Researcher: One lysine on the target, a bacterial addiction module toxin of the RelE/StbE family, is ringed by three aspartates from the nanobody binder.

The target sequence is: MTYKVSIKKSAVKILNKIQEPYYSSIKSSILQLGENPRPQGYIKLKGREAYRIRISDYRIIYEIFDNELIVDVVALGHRKDIY

The starting binder is: EVQLVESGGGVVQPGGSLRLSCAASGFTISSYGMHWVRQAPGKGPEWVSSISSDSDATLYADSVKGRFTISRDNSKNTLYLQMNSLRPEDTALYYCARTYRSGDWLAGNIDPDLYSSQGTLVTVSS

Folding the sequences together gives this model.
Amino acid sequence: MTYKVSIKKSAVKILNKIQEPYYSSIKSSILQLGENPRPQGYIKLKGREAYRIRISDYRIIYEIFDNELIVDVVALGHRKDIY
Amino acid sequence: EVQLVESGGGVVQPGGSLRLSCAASGFTISSYGMHWVRQAPGKGPEWVSSISSDSDATLYADSVKGRFTISRDNSKNTLYLQMNSLRPEDTALYYCARTYRSGDWLAGNIDPDLYSSQGTLVTVSS
């Protein structure tokens, strides 16, 4: 069962500034959330219906809507910027 | 009735250019993210590019980045794909799609949300 993946404009803008090899790795990980929205190493965030995965020093914040089969990537940032 | 109608495909030699159009009716494209998807003969769908509702952010598949440009003309309710430096592997049926909701979102995968089943054929052959 494949989820539709959408990405907030602000997260795309951050992604587009990231250099290789991290740009391709992060983009691939975001798109793979469509095949598995709860991959190895995911964390559910306390106090909200949102999840986090880590790619190197970057963090991807996303929401899962299982009934609609939707994943929304709401934020992307370097770990030092997300704090 | 919500409709998306693609045009501008054709036969072109490698290195050539084409501009695809996607005319929308039944909704206002300026309210939605839009994307292009292609399907080569005998292969599954491949996401190509997406553009945000305000055109401020774009995203491209690695295979087309630097060669293709997504754009829109809100006065014509039309989405475009400018394809330059075409290669034989770009041969496919191209179709457009709308994001499932309005706002500042881009589609990030190949699952077409809404209302394109026709497409326009691009053939790149020497």

How does that lysine, K9, fit into the site?

Modeller: Target K9 begins a helix and forms salt bridges with binder D54, D56 and D104. Just before it runs a strand, whose V5 and I7 share backbone hydrogen bonds with the binder's CDR3 loop. All structures and effects of replacements here are computed predictions, not measurements. Numbering is sequential along each chain, and the parent is the best design so far.

Researcher: What does L59→Y/Y100→L do? Binder L59 rests against target V12, while Y100 touches I70 and hydrogen-bonds to S6 and D72.

Modeller: The variant is predicted to bind far more weakly, with no reliable placement on the target. Leucine cannot make the tyrosine's side-chain hydrogen bonds, and a ring at 59 may crowd V12, but either replacement could be responsible.

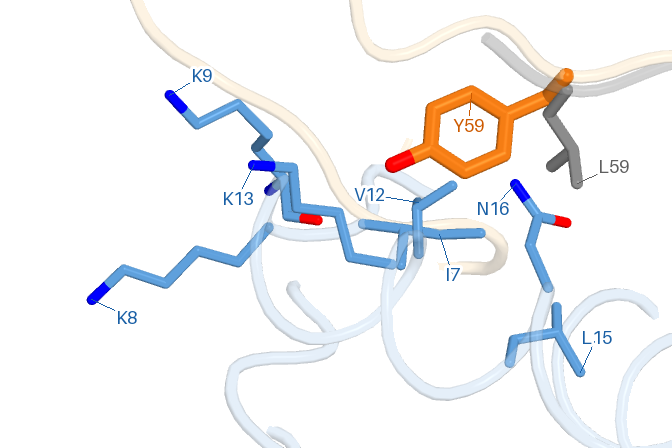
L59→Y is overlaid on the parent's pose near target K9, V12 and N16, with the old side chain gray, the new one orange and target residues blue. Only one of the repeated predictions is pictured each time, with dashes for its possible hydrogen bonds; the text follows the consensus of the predictions, so the two can differ.

Researcher: And R101→N? That binder arginine has a salt bridge to target D72 and a hydrogen bond to S6.

Modeller: The modelled interface deteriorates sharply, and no dependable pose emerges. Asparagine is short and neutral, so it probably cannot stand in as the partner of D72.

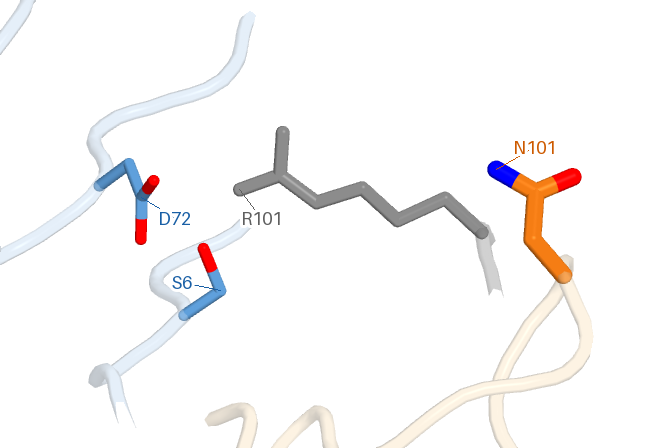
R101→N is shown with target S6 and D72.

Researcher: What about S52→G/L106→A? Both binder residues touch target K9, and L106 also contacts V12 and pairs its backbone with I7.

Modeller: This is a much poorer predicted binder, too uncertain in position for contacts to be read. Both replacements trim side chains around the start of the target helix, which may leave it poorly supported. Their effects cannot be separated.

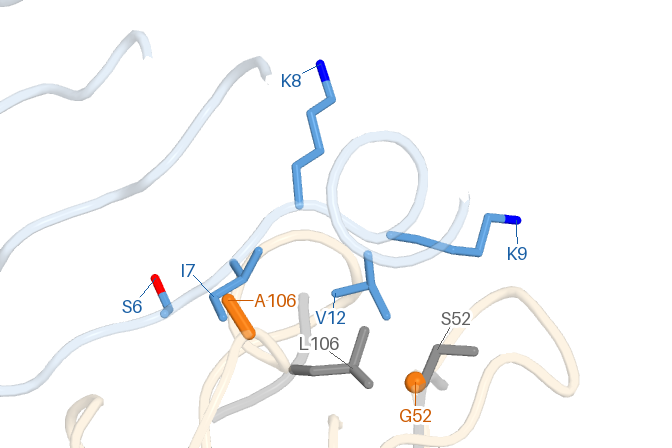
S52→G/L106→A is overlaid on the parent's pose beside target I7, K9 and V12.

Researcher: Binder T58 makes a backbone hydrogen bond with target N16. How does T58→A fare?

Modeller: It is predicted to bind far worse, without a settled pose. A backbone bond does not readily explain that. Threonine's branched side chain may help hold this stretch of the binder in shape.

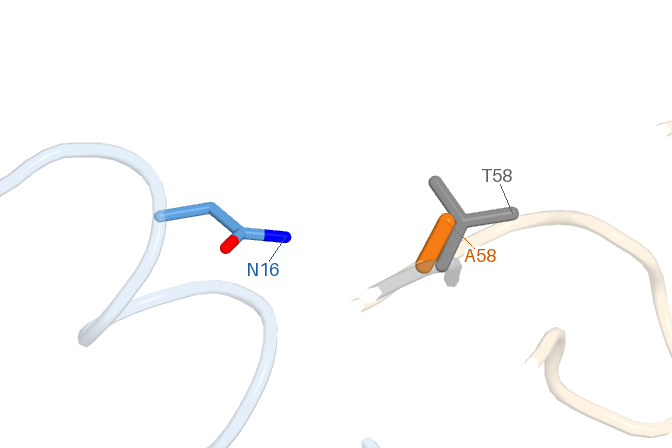
T58→A is shown with target N16.

Researcher: Back at the arginine that meets target S6 and D72, what does R101→H give?

Modeller: Predicted binding is much weaker, and the placement is unreliable. Histidine can form hydrogen bonds, but it is shorter and mostly uncharged at neutral pH, so it likely serves D72 poorly.

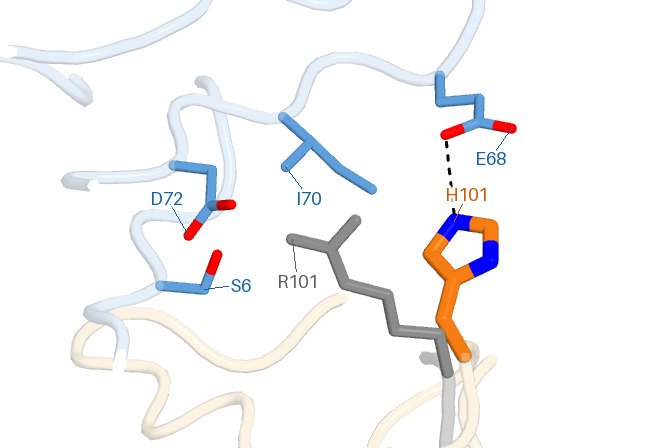
R101→H appears among target S6, E68, I70 and D72.

Researcher: And R101→Y, facing the same two partners?

Modeller: It too is a far poorer predicted binder, with no trustworthy pose. Tyrosine offers length and a hydroxyl but no charge. Together with asparagine and histidine, it suggests that a positive group reaching D72 is what matters.

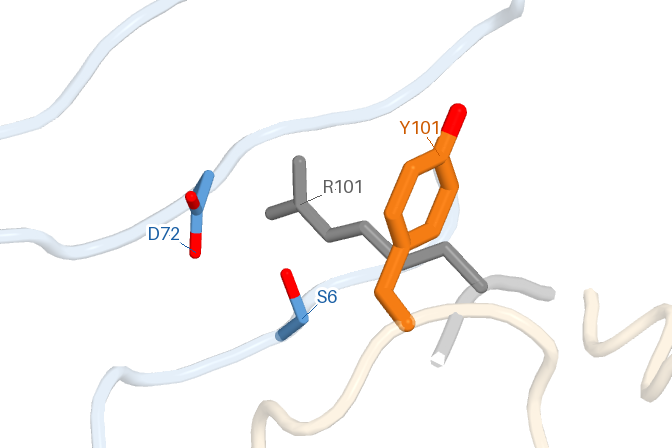
R101→Y is shown with target S6 and D72.

Researcher: What happens with D56→Q/D111→E? Binder D56 forms salt bridges with target K9 and K13, and D111 lies against K4.

Modeller: The modelled interface deteriorates greatly, leaving the new contacts unknown. Glutamine removes a negative charge beside two lysines, while glutamate keeps its charge but reaches farther. The lost charge is a plausible cause, though it is not isolated here.

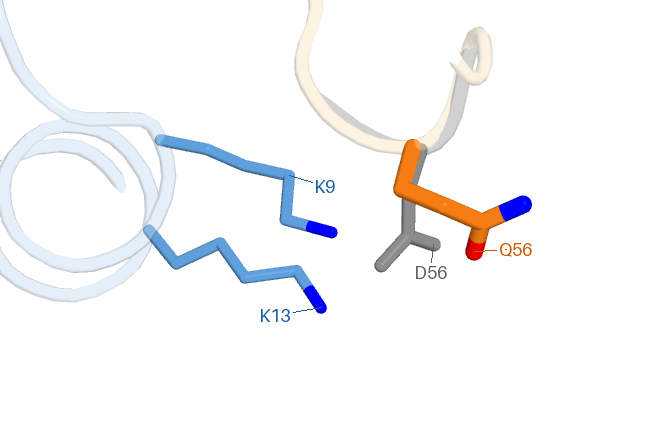
D56→Q is overlaid on the parent's pose near target K9 and K13.

Researcher: Y100→W/R101→Y changes both binder residues that bond to target S6 and D72. What follows?

Modeller: The variant is predicted to bind far more weakly and finds no convincing pose. R101→Y has a large effect by itself, so this says little about tryptophan at 100.

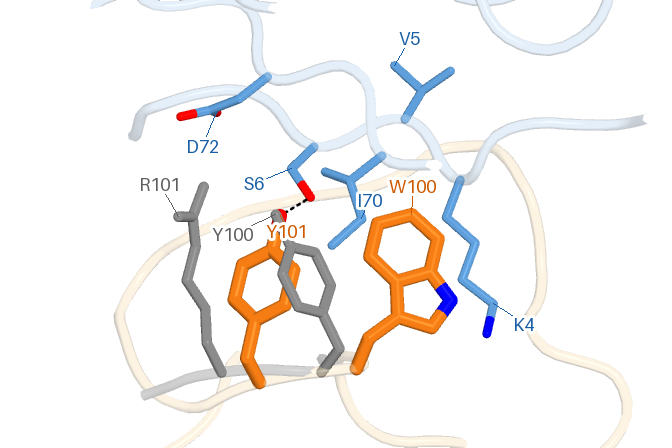
Y100→W/R101→Y is shown with target K4, S6, I70 and D72.

Researcher: Binder G108 meets target V5 backbone to backbone. What about G108→R?

Modeller: It is predicted to bind much worse, and its position is unresolved. In the parent's pose, arginine would bring a positive charge near target K27 and the nonpolar I30 and L31, probably an unfavorable setting for it.

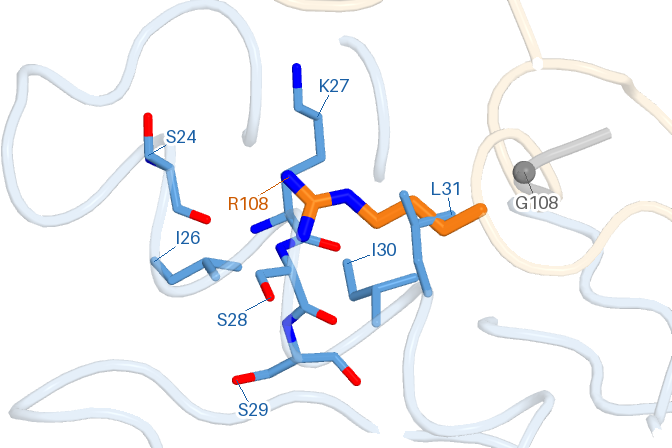
G108→R is overlaid on the parent's pose beside target K27, I30 and L31.

Researcher: Binder I110 has no lasting contact with the target. What does I110→V do?

Modeller: This variant is predicted to bind far more tightly and becomes the parent. Valine makes no lasting contact either, and binder D56 loses its salt bridge to K9, so the contacts do not explain the gain. A smaller side chain might let CDR3 settle more favorably.

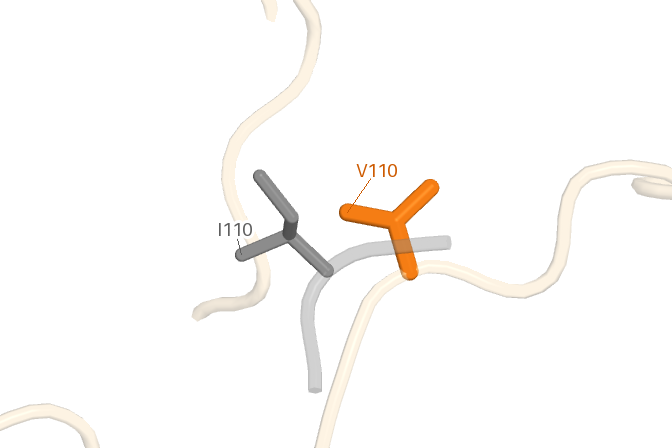
I110→V is shown with no target residue close enough to draw.

Researcher: And N109→Y next door? Binder N109 hydrogen-bonds to the backbone of target Y3 and V5, and lies against K4 and V5.

Modeller: The modelled interface deteriorates severely, with no credible pose. Asparagine's small amide can both donate and accept hydrogen bonds along a strand, a fit that a bulky ring probably cannot reproduce.

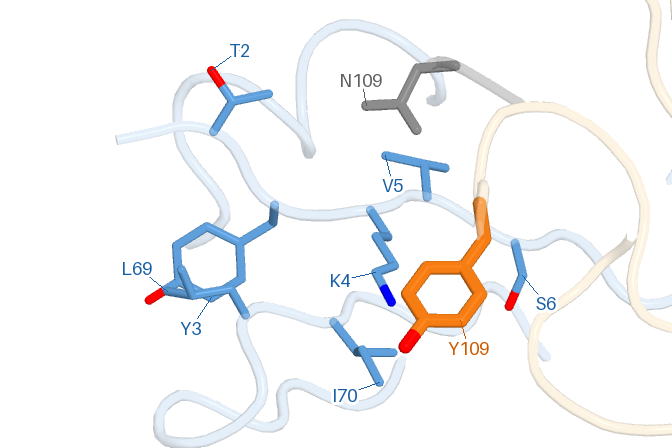
N109→Y is overlaid on the parent's pose along target Y3, K4 and V5.

Researcher: How about S55→G/G108→M? Binder S55 has no regular target contact, and G108 has just its backbone bond to V5.

Modeller: The modelled interface improves, and both replacements join I110→V in the parent. M108 keeps the backbone bond and nestles against target V5, I7, I30 and L31. G55 stays out of steady contact, while binder K65 gains a hydrogen bond to target Y23. Covering the nonpolar patch between strand and helix is the likely benefit, and would explain why methionine suits a place where arginine does not. A contribution from G55 cannot be excluded.

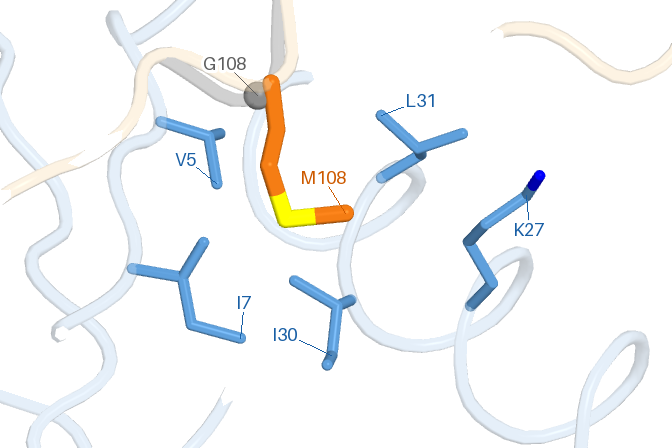
G108→M is shown with target V5, I7, K27, I30 and L31.

Researcher: What does A57→S/D111→L do? In this parent, A57 touches target K9 and V12, and D111 touches K4.

Modeller: Predicted binding is about the same, so the parent stays. S57 keeps only K9, and L111 meets target T2 instead of K4. Other contacts shift too: binder W47 reaches L31 and D62 bonds to S24, while the bonds from K65 to Y23 and from N109 to Y3 disappear. Gains and losses may roughly cancel.

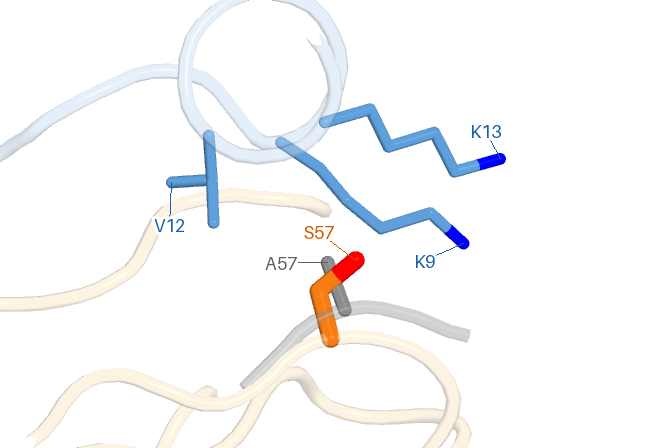
A57→S is shown with target K9, V12 and K13.

Researcher: And D56→N/A57→L? Binder D56 now pairs with target K13, beside A57 on K9 and V12.

Modeller: That is a poorer predicted binder. L57 touches K13 as well as K9 and V12, and M108 reaches K27, but N56 has no stable contact and K65 loses its bond to Y23. The extra packing may not repay the lost salt bridge. This agrees with the variant containing D56→Q, although neither changes 56 alone.

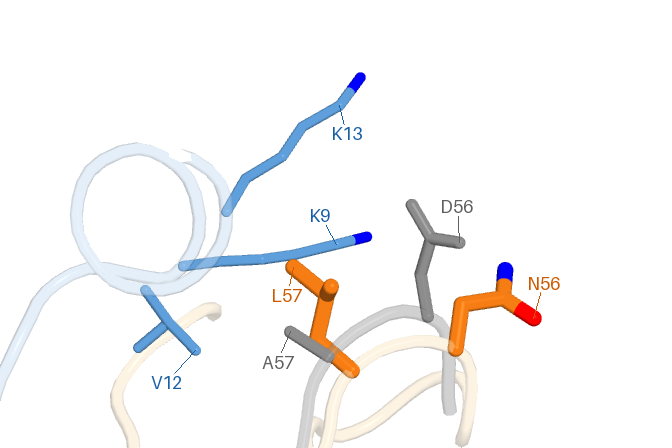
D56→N/A57→L is shown with target K9, V12 and K13.

Researcher: Binder M108 covers target V5, I7, I30 and L31. What about M108→I?

Modeller: Predicted binding is essentially unchanged, and methionine is retained. Isoleucine keeps the backbone bond and all those partners except L31. The patch seems to accept nonpolar side chains of different shapes.

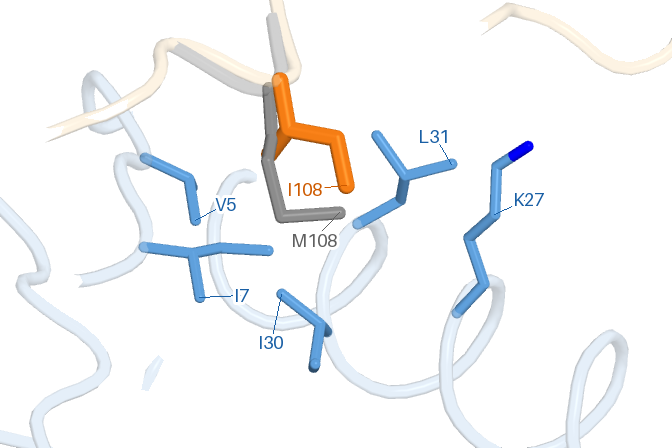
M108→I appears among target V5, I7, K27, I30 and L31.

Researcher: What does L106→K do, where the binder's leucine lies against target K9 and V12 and bonds to the backbone of I7?

Modeller: It is predicted to bind far more weakly. K106 keeps the backbone bond and touches V12, but no longer K9, and binder L59 loses V12. A positive charge beside K9, in a spot that held a nonpolar side chain, is the likely problem.

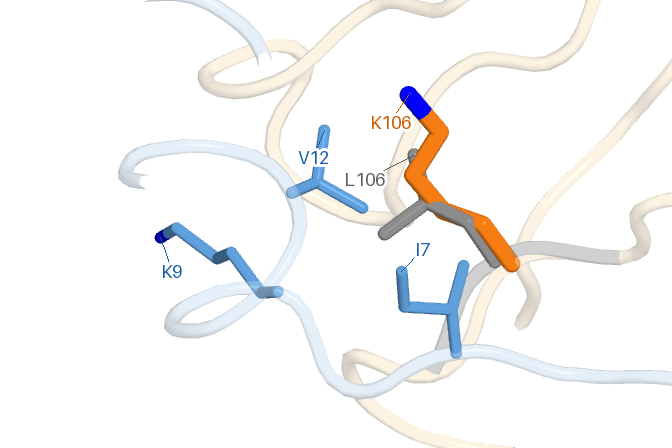
L106→K is shown with target I7, K9 and V12.

Researcher: And W105→A/N109→Q? Binder W105 spreads over target S6, I7, K8, D72 and V74, while N109 bonds to the backbone of Y3 and V5.

Modeller: The variant is predicted to bind worse. A105 only grazes the surface, and Q109 keeps the bond to Y3 but not to V5. Binder Y100 and R101 lose their bonds to D72, although D104 gains a salt bridge to K8. Removing the broad ring may loosen its neighbors, but the longer amide could share the blame.

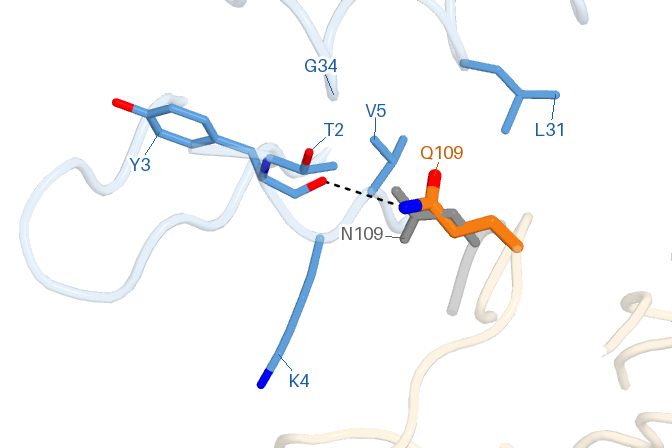
N109→Q is shown with target Y3, K4, V5 and L31.

Researcher: Which design comes out best overall?

Modeller: The one carrying S55→G/G108→M/I110→V, a far better predicted binder than the start, with a confidently modelled interface.

Its sequence is: EVQLVESGGGVVQPGGSLRLSCAASGFTISSYGMHWVRQAPGKGPEWVSSISSDGDATLYADSVKGRFTISRDNSKNTLYLQMNSLRPEDTALYYCARTYRSGDWLAMNVDPDLYSSQGTLVTVSS

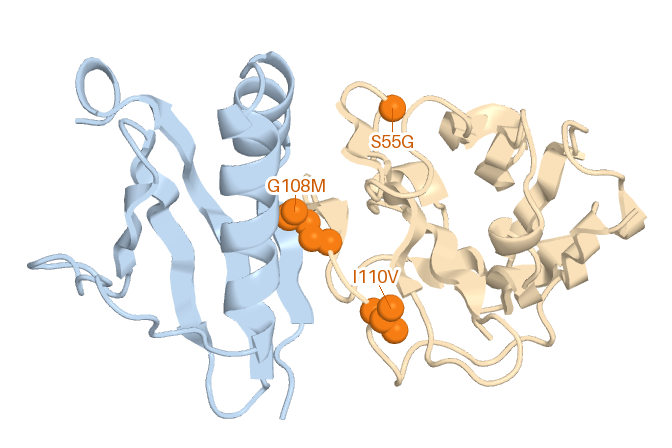
The whole final complex shows the target in pale blue, the binder in pale orange and the side chains that differ from the start as orange spheres.

Researcher: So what does this target want from a binder?

Modeller: The predictions favor a CDR3 that pairs with the backbone of target V5, I7 and K9 through binder positions 108, 106 and 104. Along it they favor a broad aromatic at 105, leucine at 106, a compact amide at 109, and methionine or isoleucine at 108 to cover the nonpolar patch. Valine is preferred to isoleucine at 110, despite making no steady contact.

Around that core, they favor complementary charges: binder R101, alongside Y100, facing target D72, and aspartates at 54, 56 and 62 facing K9, K13 and K27. The evidence is strongest for R101, while D54 and D62 are supported only by their modelled contacts. The predictions argue against positive charges at 106 or 108, a bulky ring at 109, alanine for threonine at 58, and neutral replacements at 101 or, less certainly, at 56.